The target is a bacterial carboxymuconolactone decarboxylase-like domain-containing protein: MATQTPSAAQQLIGDVAPKLVQLTDDVLFGDVWERPGLSPRDRSLITVAALTALYRTSQLPYHLRLALANGVTADELVETITHLAFYAGWPNAMSAATALKEVLAEEQPAEEPTTAHAG

The starting binder is a nanobody: EVQLLESGGGEVQPGGSLRLSCAASGFDLKRMWTSWYRQAPGKQREWVSTIGLKGRPSYAESVKGRFTISRDNAKNTLYLQMSSLRAEDTAVYYCATLPPGFWYSSGPNLWYWGQGTLVTVKP

Predicted structure:
Amino acid sequence: MATQTPSAAQQLIGDVAPKLVQLTDDVLFGDVWERPGLSPRDRSLITVAALTALYRTSQLPYHLRLALANGVTADELVETITHLAFYAGWPNAMSAATALKEVLAEEQPAEEPTTAHAG
Amino acid sequence: EVQLLESGGGEVQPGGSLRLSCAASGFDLKRMWTSWYRQAPGKQREWVSTIGLKGRPSYAESVKGRFTISRDNAKNTLYLQMSSLRAEDTAVYYCATLPPGFWYSSGPNLWYWGQGTLVTVKP
């Protein structure tokens, strides 16, 4: 039987905190993020705002990527961060903007098929 | 070992339909955020649609009502059913997945991308 690729949470802390991994994968992402009361886009904006305000620079790049995957544009993320400078703190916003810059520079698939073909 | 392989692209007349497929191997699509993107000649890559872990879809406004994203967990395959196609839908379509999240992720690019499949809507 083919082995499953472990989640990032499993790879990071699965040897120490397997229950926290299970809750992260199954409950946070598998349930809460799937609930219909907020769109994935809105959930991404809220999450980026909270991580910015709480100065969670280690988790912020992943959620900036997820926001882009959920249809938030780079311009909207810049606007969000600019707004938060006035409510969450200037250093917090500068750190978030720095993370966004790095995410945007890395988003391009390297040498993968920009001239992709139907096979 | 992780691969995404798109298929189903081709030439179609305006108003026509196509179904794109993205076969995944080496991981379970149901455990990831999976998306379609497209890139027209001379334009930036554009988000088209994402399907969540429990199958909840979301769409860019430009395709809402015309495109349907779906996932077959038994086949580990993502689909994009395109209908009412227009000239502006001409693009290379990519499937992409955001791998299981890295809570400590100042590291390298974590996206997995397919190689793309060309959709051409003739004028």
């Amino acid at each position: 039987m083919a082995t499953q690729t472990p989640s990032a949470a499993q790879q990071l802390i699965g040897d120490v905190a397997p229950k926290l991994v299970q809750l992260t994968d199954d409950v946070l992402f598998g349930d809460v993020w799937e609930r219909p009361g907020l769109s994935p886009r809105d959930r991404s904006l809220i999450t980026v705002a909270a991580l910015t305000a709480l100065y969670r620079t280690s988790q912020l790049p992943y959620h900036l990527r997820l926001a882009l995957a959920n249809g938030v544009t780079a311009d909207e993320l810049v606007e969000t961060i600019t707004h938060l400078a006035f409510y969450a703190g200037w250093p917090n916003a500068m750190s978030a903007a720095t993370a966004l810059k790095e995410v945007l520079a890395e988003e391009q698939p390297a040498e993968e098929p920009t001239t992709a073909h139907a096979g | 070992e992780v691969q995404l392989l798109e298929s189903g692209g081709g030439e179609v007349q305006p108003g026509g339909s196509l179904r794109l497929s993205c076969a995944a191997s080496g991981f379970d699509l149901k455990r990831m955020w999976t998306s379609w993107y497209r890139q027209a000649p001379g334009k930036q890559r554009e988000w088209v649609s994402t399907i969540g872990l429990k199958g909840r879809p979301s769409y860019a406004e430009s395709v809402k009502g015309r495109f349907t994203i779906s996932r077959d967990n038994a086949k580990n395959t993502l689909y994009l059913q395109m209908s009412s196609l227009r000239a502006e839908d001409t693009a290379v379509y990519y499937c992409a997945t955001l791998p299981p999240g890295f809570w400590y992720s100042s590291g390298p690019n974590l996206w997995y991308w397919g190689q793309g499949t060309l959709v051409t809507v003739k004028p």

The site is largely helical, including target Phe29, Glu34 and the stretch from Tyr62 to Ala69. Numbering is sequential along each chain rather than by an antibody scheme. Every structure and binding effect described here is computed, not measured. Each mutant is compared with the parent sequence, the best design so far, and substitutions are always in the binder.

Q: The starting binder has no reliable placement on the target. Is complex formation favoured or disfavoured by Gly26Tyr and Phe27Tyr in CDR1 with Leu98Tyr in CDR3?

A: Disfavoured, by prediction, so the parent sequence stays. The mutant also lacks a reliable placement, leaving no contacts to explain the result.

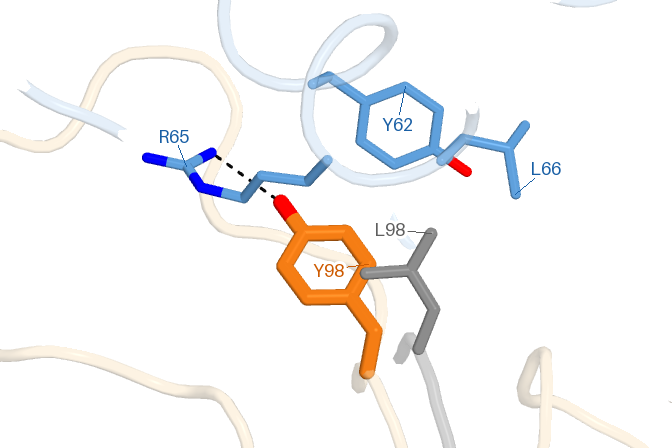
Leu98Tyr, with the old side chain gray, the new one orange, and target Tyr62, Arg65 and Leu66 blue. In every panel, a dashed line is a polar contact in that particular model; the text counts only contacts that most of the models share.

Q: Should Trp33Tyr in CDR1 with Leu110Arg in CDR3 be considered a downgrade? Neither old residue has dependable contacts.

A: No, a predicted upgrade, and both are carried forward. The binder now settles with Tyr33 against target Phe29 and Leu66, and Arg110 near the like-charged target Arg65. The smaller ring may fit this hydrophobic patch better, though neither substitution is tested alone.

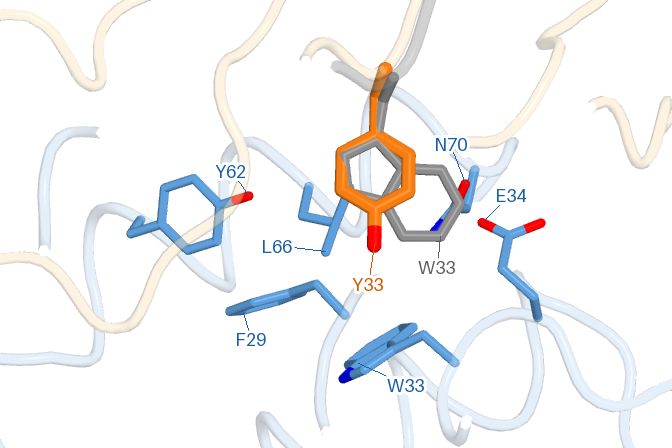
Trp33Tyr beside target Phe29 and Leu66.

Q: Binder Tyr33 touches target Phe29 and Leu66, Lys54 in CDR2 touches target Gly30 and Glu34, and Pro100 in CDR3 touches target Phe29. Is a mutant with Tyr33Phe, Lys54Asn and Pro100Leu expected to keep, gain or lose binding?

A: It is expected to lose binding. No dependable placement remains, so the missing hydroxyl cannot be singled out as the cause.

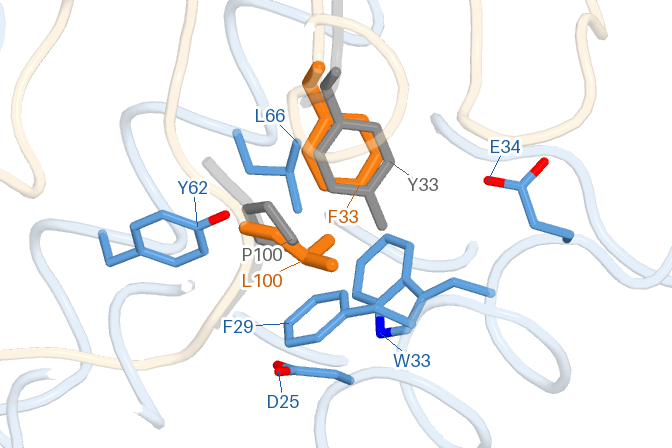
Tyr33Phe and Pro100Leu near target Phe29, Tyr62 and Leu66.

Q: Trp111 in CDR3 rests on target Arg65 and Ala69. Is Trp111Phe better, worse or a tie?

A: Better in the prediction, and it joins the parent sequence. Phe111 keeps both contacts and adds target Leu68 and Glu107, perhaps because a smaller ring nestles closer to the helices.

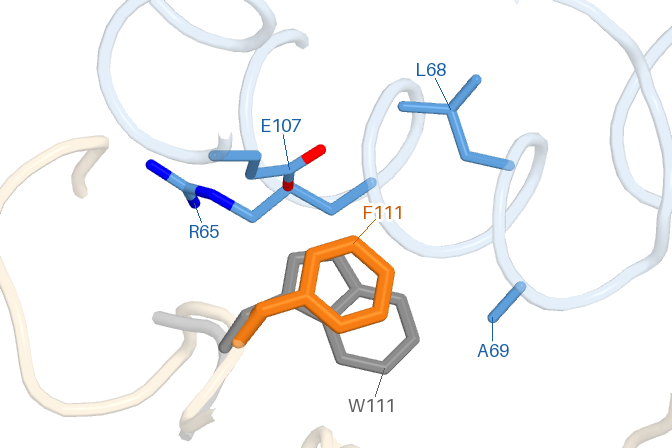
Trp111Phe among target Arg65, Leu68, Ala69 and Glu107.

Q: Leu53 in CDR2 touches target Phe29 and hydrogen-bonds through its backbone to target Glu34. Binder Leu98 lies against target Tyr62, Arg65 and Leu66. Do Leu53Asn and Leu98Phe favour complex formation?

A: No, it is predicted to be strongly disfavoured. Asn53 bonds to the backbone of target Phe29 and Phe98 keeps leucine's partners, but binder Pro99 and Pro100 lose target Tyr62 and Phe29, respectively. The larger ring may displace the loop.

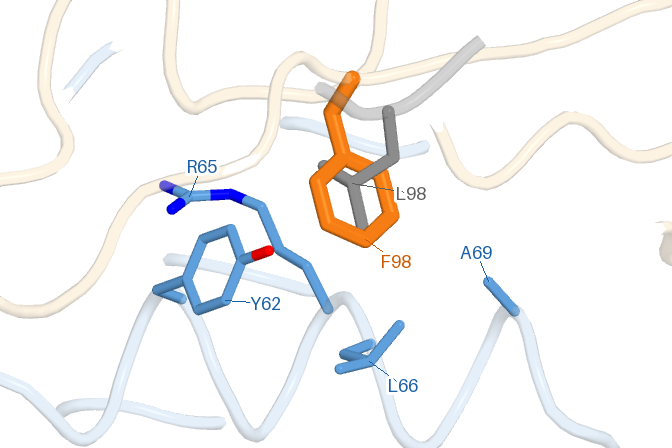
Leu98Phe with target Tyr62, Arg65 and Leu66.

Q: In CDR3, Ser105 has no lasting contact and Arg110 leans on target Arg65. Is Ser105Asn with Arg110Asp a downgrade?

A: Yes, a predicted downgrade. Neither new residue holds a contact, the binder shifts, and its Phe111 loses target Leu68 and Ala69. Aspartate might be expected to attract target Arg65, but may be too short to replace arginine's packing.

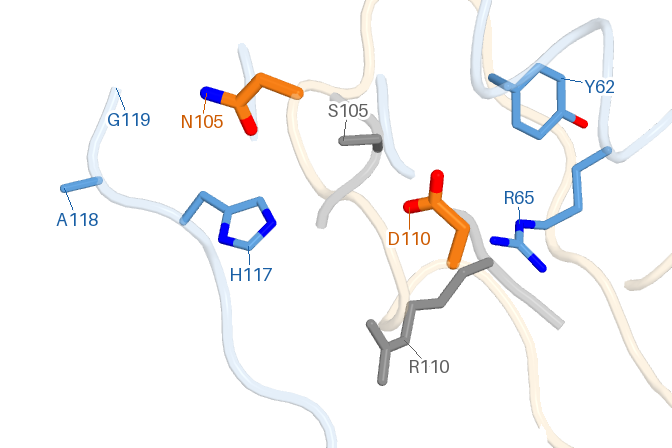
Ser105Asn and Arg110Asp near target Tyr62 and Arg65, with the old binder laid onto the new pose.

Q: Arg56 in CDR2 bonds to the backbone of target Arg35 and touches target Pro40. Should Arg56Leu keep, gain or lose binding?

A: It is predicted to keep it, and the parent sequence stays. Leu56 retains target Pro40. Its lost hydrogen bond may be offset by new backbone bonds elsewhere, to target Glu34 and Ser58.

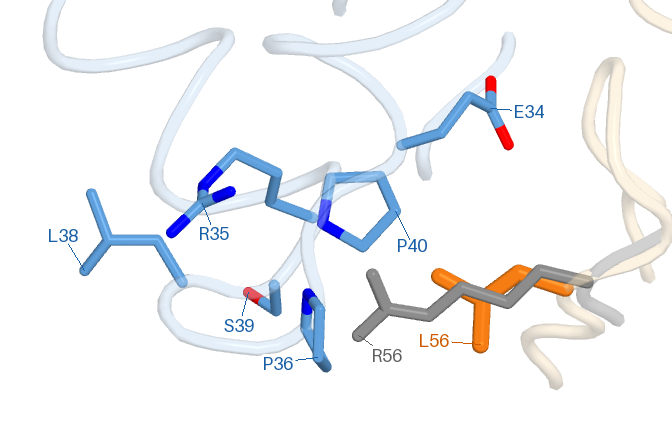
Arg56Leu beside target Arg35 and Pro40.

Q: Asp28 in CDR1 only grazes target Thr5. Which tag fits Asp28Thr: better, worse or tie?

A: A computed tie, and it is not adopted. Threonine makes the same marginal contact, so probably little is at stake.

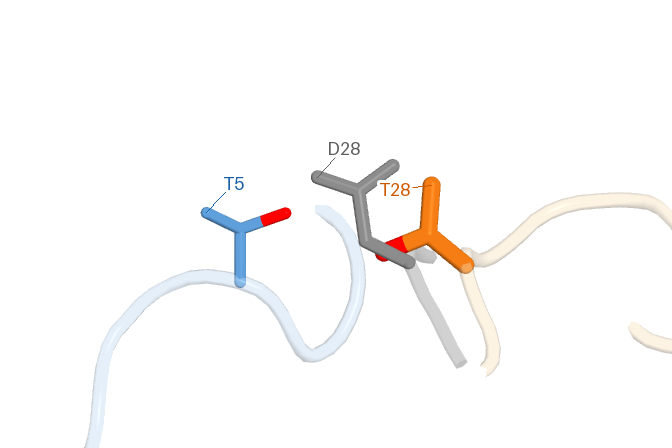
Asp28Thr beside target Thr5.

Q: Binder Leu53 and Pro100 touch target Phe29, while binder Lys54 lies on target Gly30 and Glu34. Is complex formation favoured or disfavoured by Leu53Val, Lys54Gly and Pro100Ala?

A: Favoured, as modelled, and all three are kept. Val53 gives up target Phe29 while Ala100 retains it, and binder positions 53, 54 and 56 all make backbone bonds to target Glu34. Smaller side chains may let CDR2 close around that carboxylate.

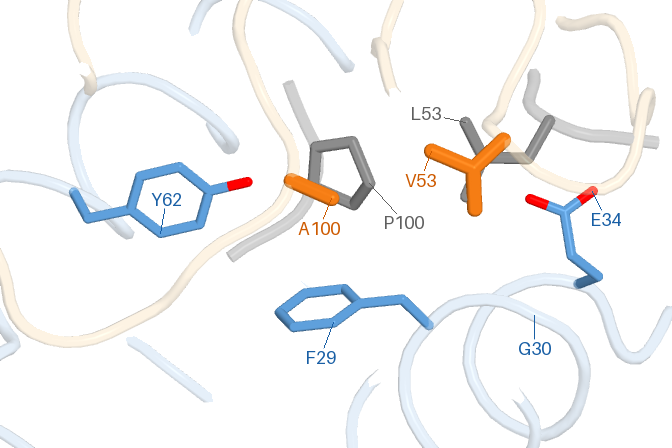
Leu53Val and Pro100Ala with target Phe29 and Glu34.

Q: Binder Tyr33 and Leu98 together cover target Phe29, Tyr62, Arg65 and Leu66. Would Tyr33Val with Leu98Gln be a downgrade?

A: Yes, a large predicted downgrade. Val33 reaches only target Leu66, and Gln98 only target Arg65. A shorter side chain and a polar one probably leave the aromatic patch poorly covered.

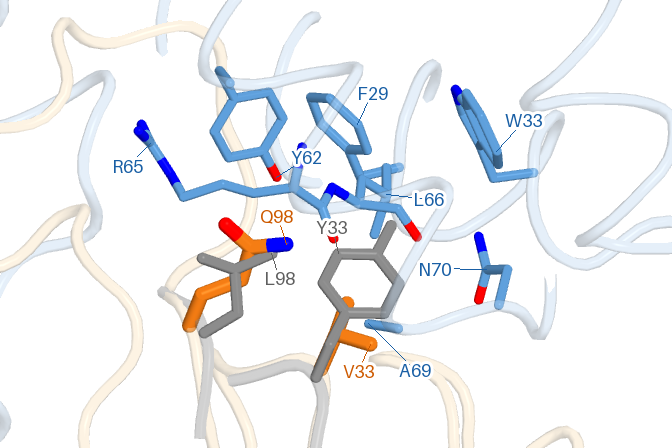
Leu98Gln and Tyr33Val with target Phe29, Tyr62, Arg65 and Leu66.

Q: Binder Phe27 brushes target Thr5, and Gly54 bonds through its backbone to target Glu34. Is binding expected to hold, rise or fall with Phe27Glu and Gly54Leu?

A: It is expected to fall. Leu54 trades that bond for packing against target Gly30 and Glu34, and binder Ala100 loses target Phe29. Glycine may suit this turn better, although Glu27 could share the blame.

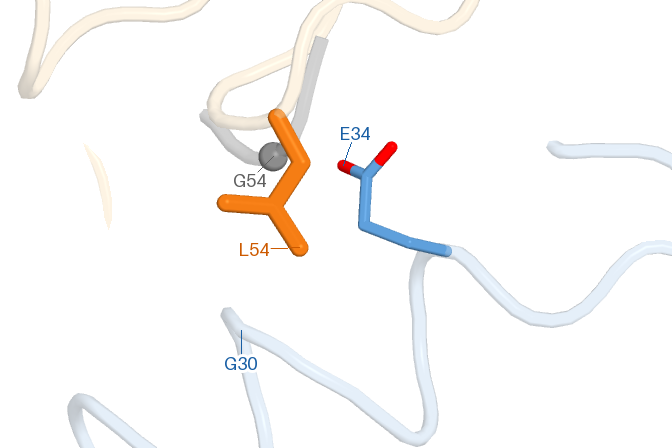
Gly54Leu beside target Gly30 and Glu34.

Q: In CDR3, Phe102 skims several target residues, including Tyr62, and the Ser105 backbone bonds to target Arg65. Is Phe102Met with Ser105Asp better, worse or a tie?

A: A predicted tie, so neither is kept. Met102 rests on target Tyr62, and Asp105 forms a salt bridge with target Arg65. Repulsion between Asp105 and target Glu106 may cancel the gain.

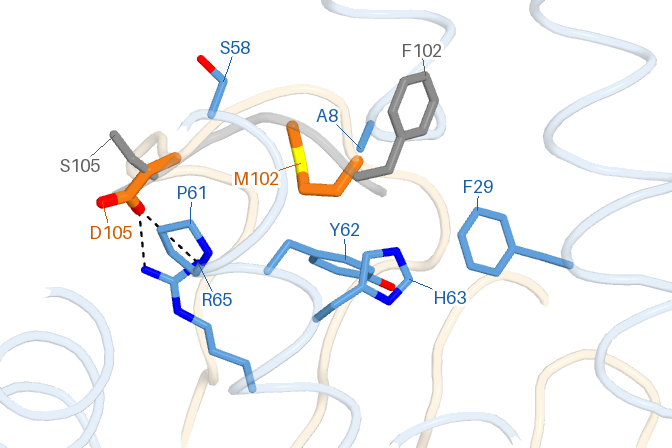
Phe102Met and Ser105Asp near target Tyr62 and Arg65.

Q: Binder Arg56 now contacts target Glu34, Arg35, Pro36, Leu38 and Pro40, close to positively charged target Arg43. Asn109 in CDR3 makes a backbone bond to target Arg65. Do Arg56Leu and Asn109Ser favour complex formation?

A: Yes, by prediction, and both enter the parent sequence. The binder shifts, Leu56 holds target Glu34 and Pro40 without the charge repulsion, and Ser109 adds target Tyr62. Arg56Leu alone ties on an earlier parent sequence, so the gain may reflect serine, the altered CDR2, or both.

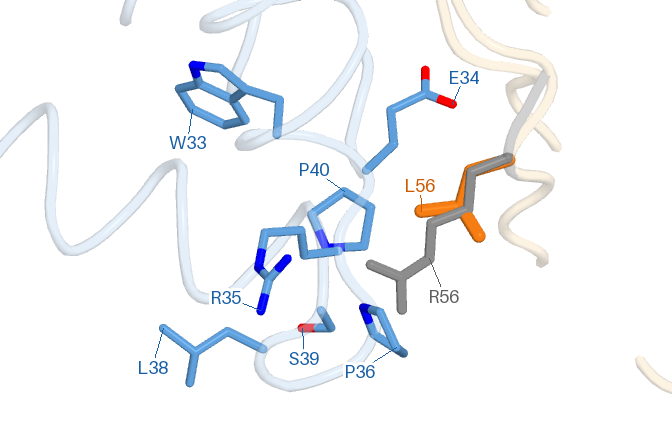
Arg56Leu with target Glu34, Pro36 and Pro40.

Q: Thr50 in CDR2 bonds to the backbone of target Ala69. In CDR3, Leu98 covers target Tyr62, Arg65 and Leu66, and the Gly101 backbone bonds to target Tyr62. Do Thr50Lys, Leu98Val and Gly101Ser amount to a downgrade?

A: Yes, a severe one in the prediction. The binder no longer has a trustworthy placement, possibly because three contact points change at once.

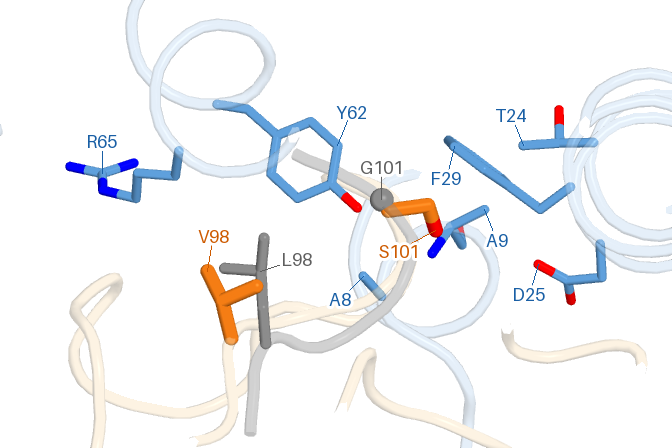
Leu98Val and Gly101Ser near target Phe29, Tyr62 and Arg65, with the mutant laid onto the earlier pose.

Q: Binder Phe111 touches target Arg65, Leu68, Ala69 and Glu107. Is Phe111Leu likely to keep, gain or lose binding?

A: It is predicted to lose binding. Leu111 retains only target Glu107. Since tryptophan also fares worse than phenylalanine, a single flat ring seems the best fit of the three.

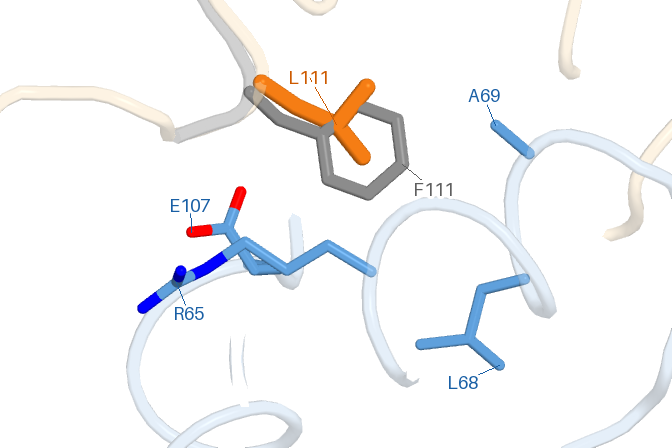
Phe111Leu among target Arg65, Leu68, Ala69 and Glu107.

Q: Gly52 in CDR2 scarcely meets target Glu34, and binder Gly101 bonds to target Tyr62. Is Gly52Arg with Gly101Asn better, worse or a tie?

A: Far worse, as computed. Arg52 gains a salt bridge to target Glu34, and Asn101 a hydrogen bond to target Asp25. However, the binder shifts, its Tyr33 loses target Phe29, and its Val53 no longer bonds to target Glu34. The added bulk probably crowds the interface.

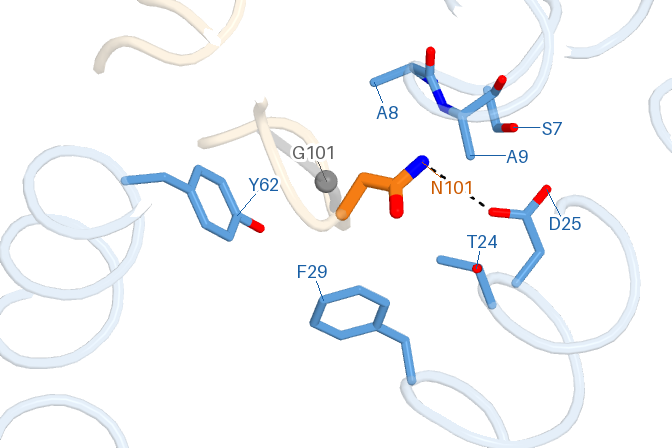
Gly101Asn near target Asp25, Phe29 and Tyr62.

Q: Binder Gly52 grazes target Glu34, and Tyr104 in CDR3 rests on target Ala8. Is complex formation favoured or disfavoured by Gly52Lys with Tyr104Leu?

A: Strongly disfavoured in the prediction. The binder shifts and Leu104 meets target Leu12 and Ser58. Lys52 forms a salt bridge with target Glu34, but binder Gly55 and Leu56 lose their backbone bonds to it. Again, a long side chain at 52 appears to disrupt the loop's grip.

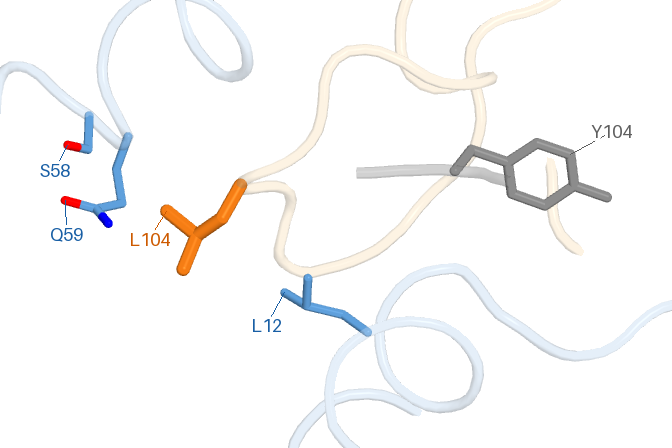
Tyr104Leu near target Leu12, Ser58 and Gln59, with the old binder laid onto the new pose.

Q: Binder Asp28 now hydrogen-bonds to target Thr5, and Gly101 still bonds to target Tyr62. Should Asp28Thr with Gly101Leu count as a downgrade?

A: Yes, a predicted downgrade. Thr28 also bonds to target Thr5, and Leu101 lies against target Ala8 and Tyr62, but binder Phe102 and Tyr104 lose target Gln59 and Ala8, respectively. Given the earlier tie for Asp28Thr, bulk at 101 is the likelier cause.

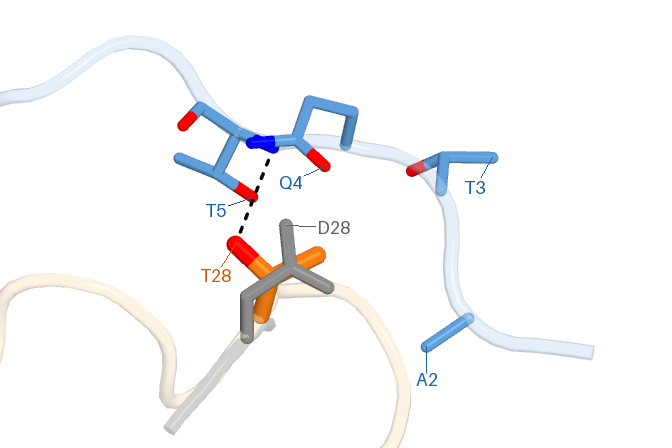
Asp28Thr beside target Gln4 and Thr5.

The best design, predicted to be far better than the start, carries Trp33Tyr, Leu53Val, Lys54Gly, Arg56Leu, Pro100Ala, Asn109Ser, Leu110Arg and Trp111Phe: EVQLLESGGGEVQPGGSLRLSCAASGFDLKRMYTSWYRQAPGKQREWVSTIGVGGLPSYAESVKGRFTISRDNAKNTLYLQMSSLRAEDTAVYYCATLPAGFWYSSGPSRFYWGQGTLVTVKP

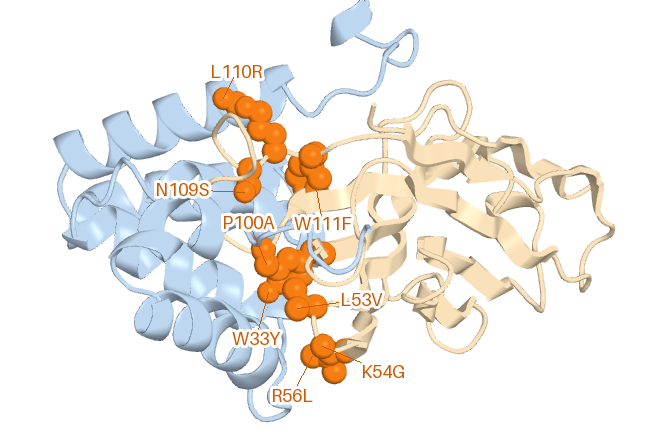
The final complex, with the target pale blue, the binder pale orange and the substituted side chains as orange spheres.

Against this target, the predictions favour binder Tyr33 and Leu98 covering target Phe29, Tyr62 and Leu66, and phenylalanine at 111 against target Arg65, Leu68, Ala69 and Glu107. They favour a compact CDR2 whose backbone at 53 to 56 surrounds target Glu34, with Leu56 on target Pro40. Binder Tyr37, Trp47 and Thr50 add hydrogen bonds to the target backbone at Leu68 and Ala69.

The predictions argue against replacing binder Leu98 or the glycines at 52, 54 and 101, although those replacements are only tested alongside others. They also warn against gaining a salt bridge at the expense of backbone hydrogen bonds and hydrophobic packing.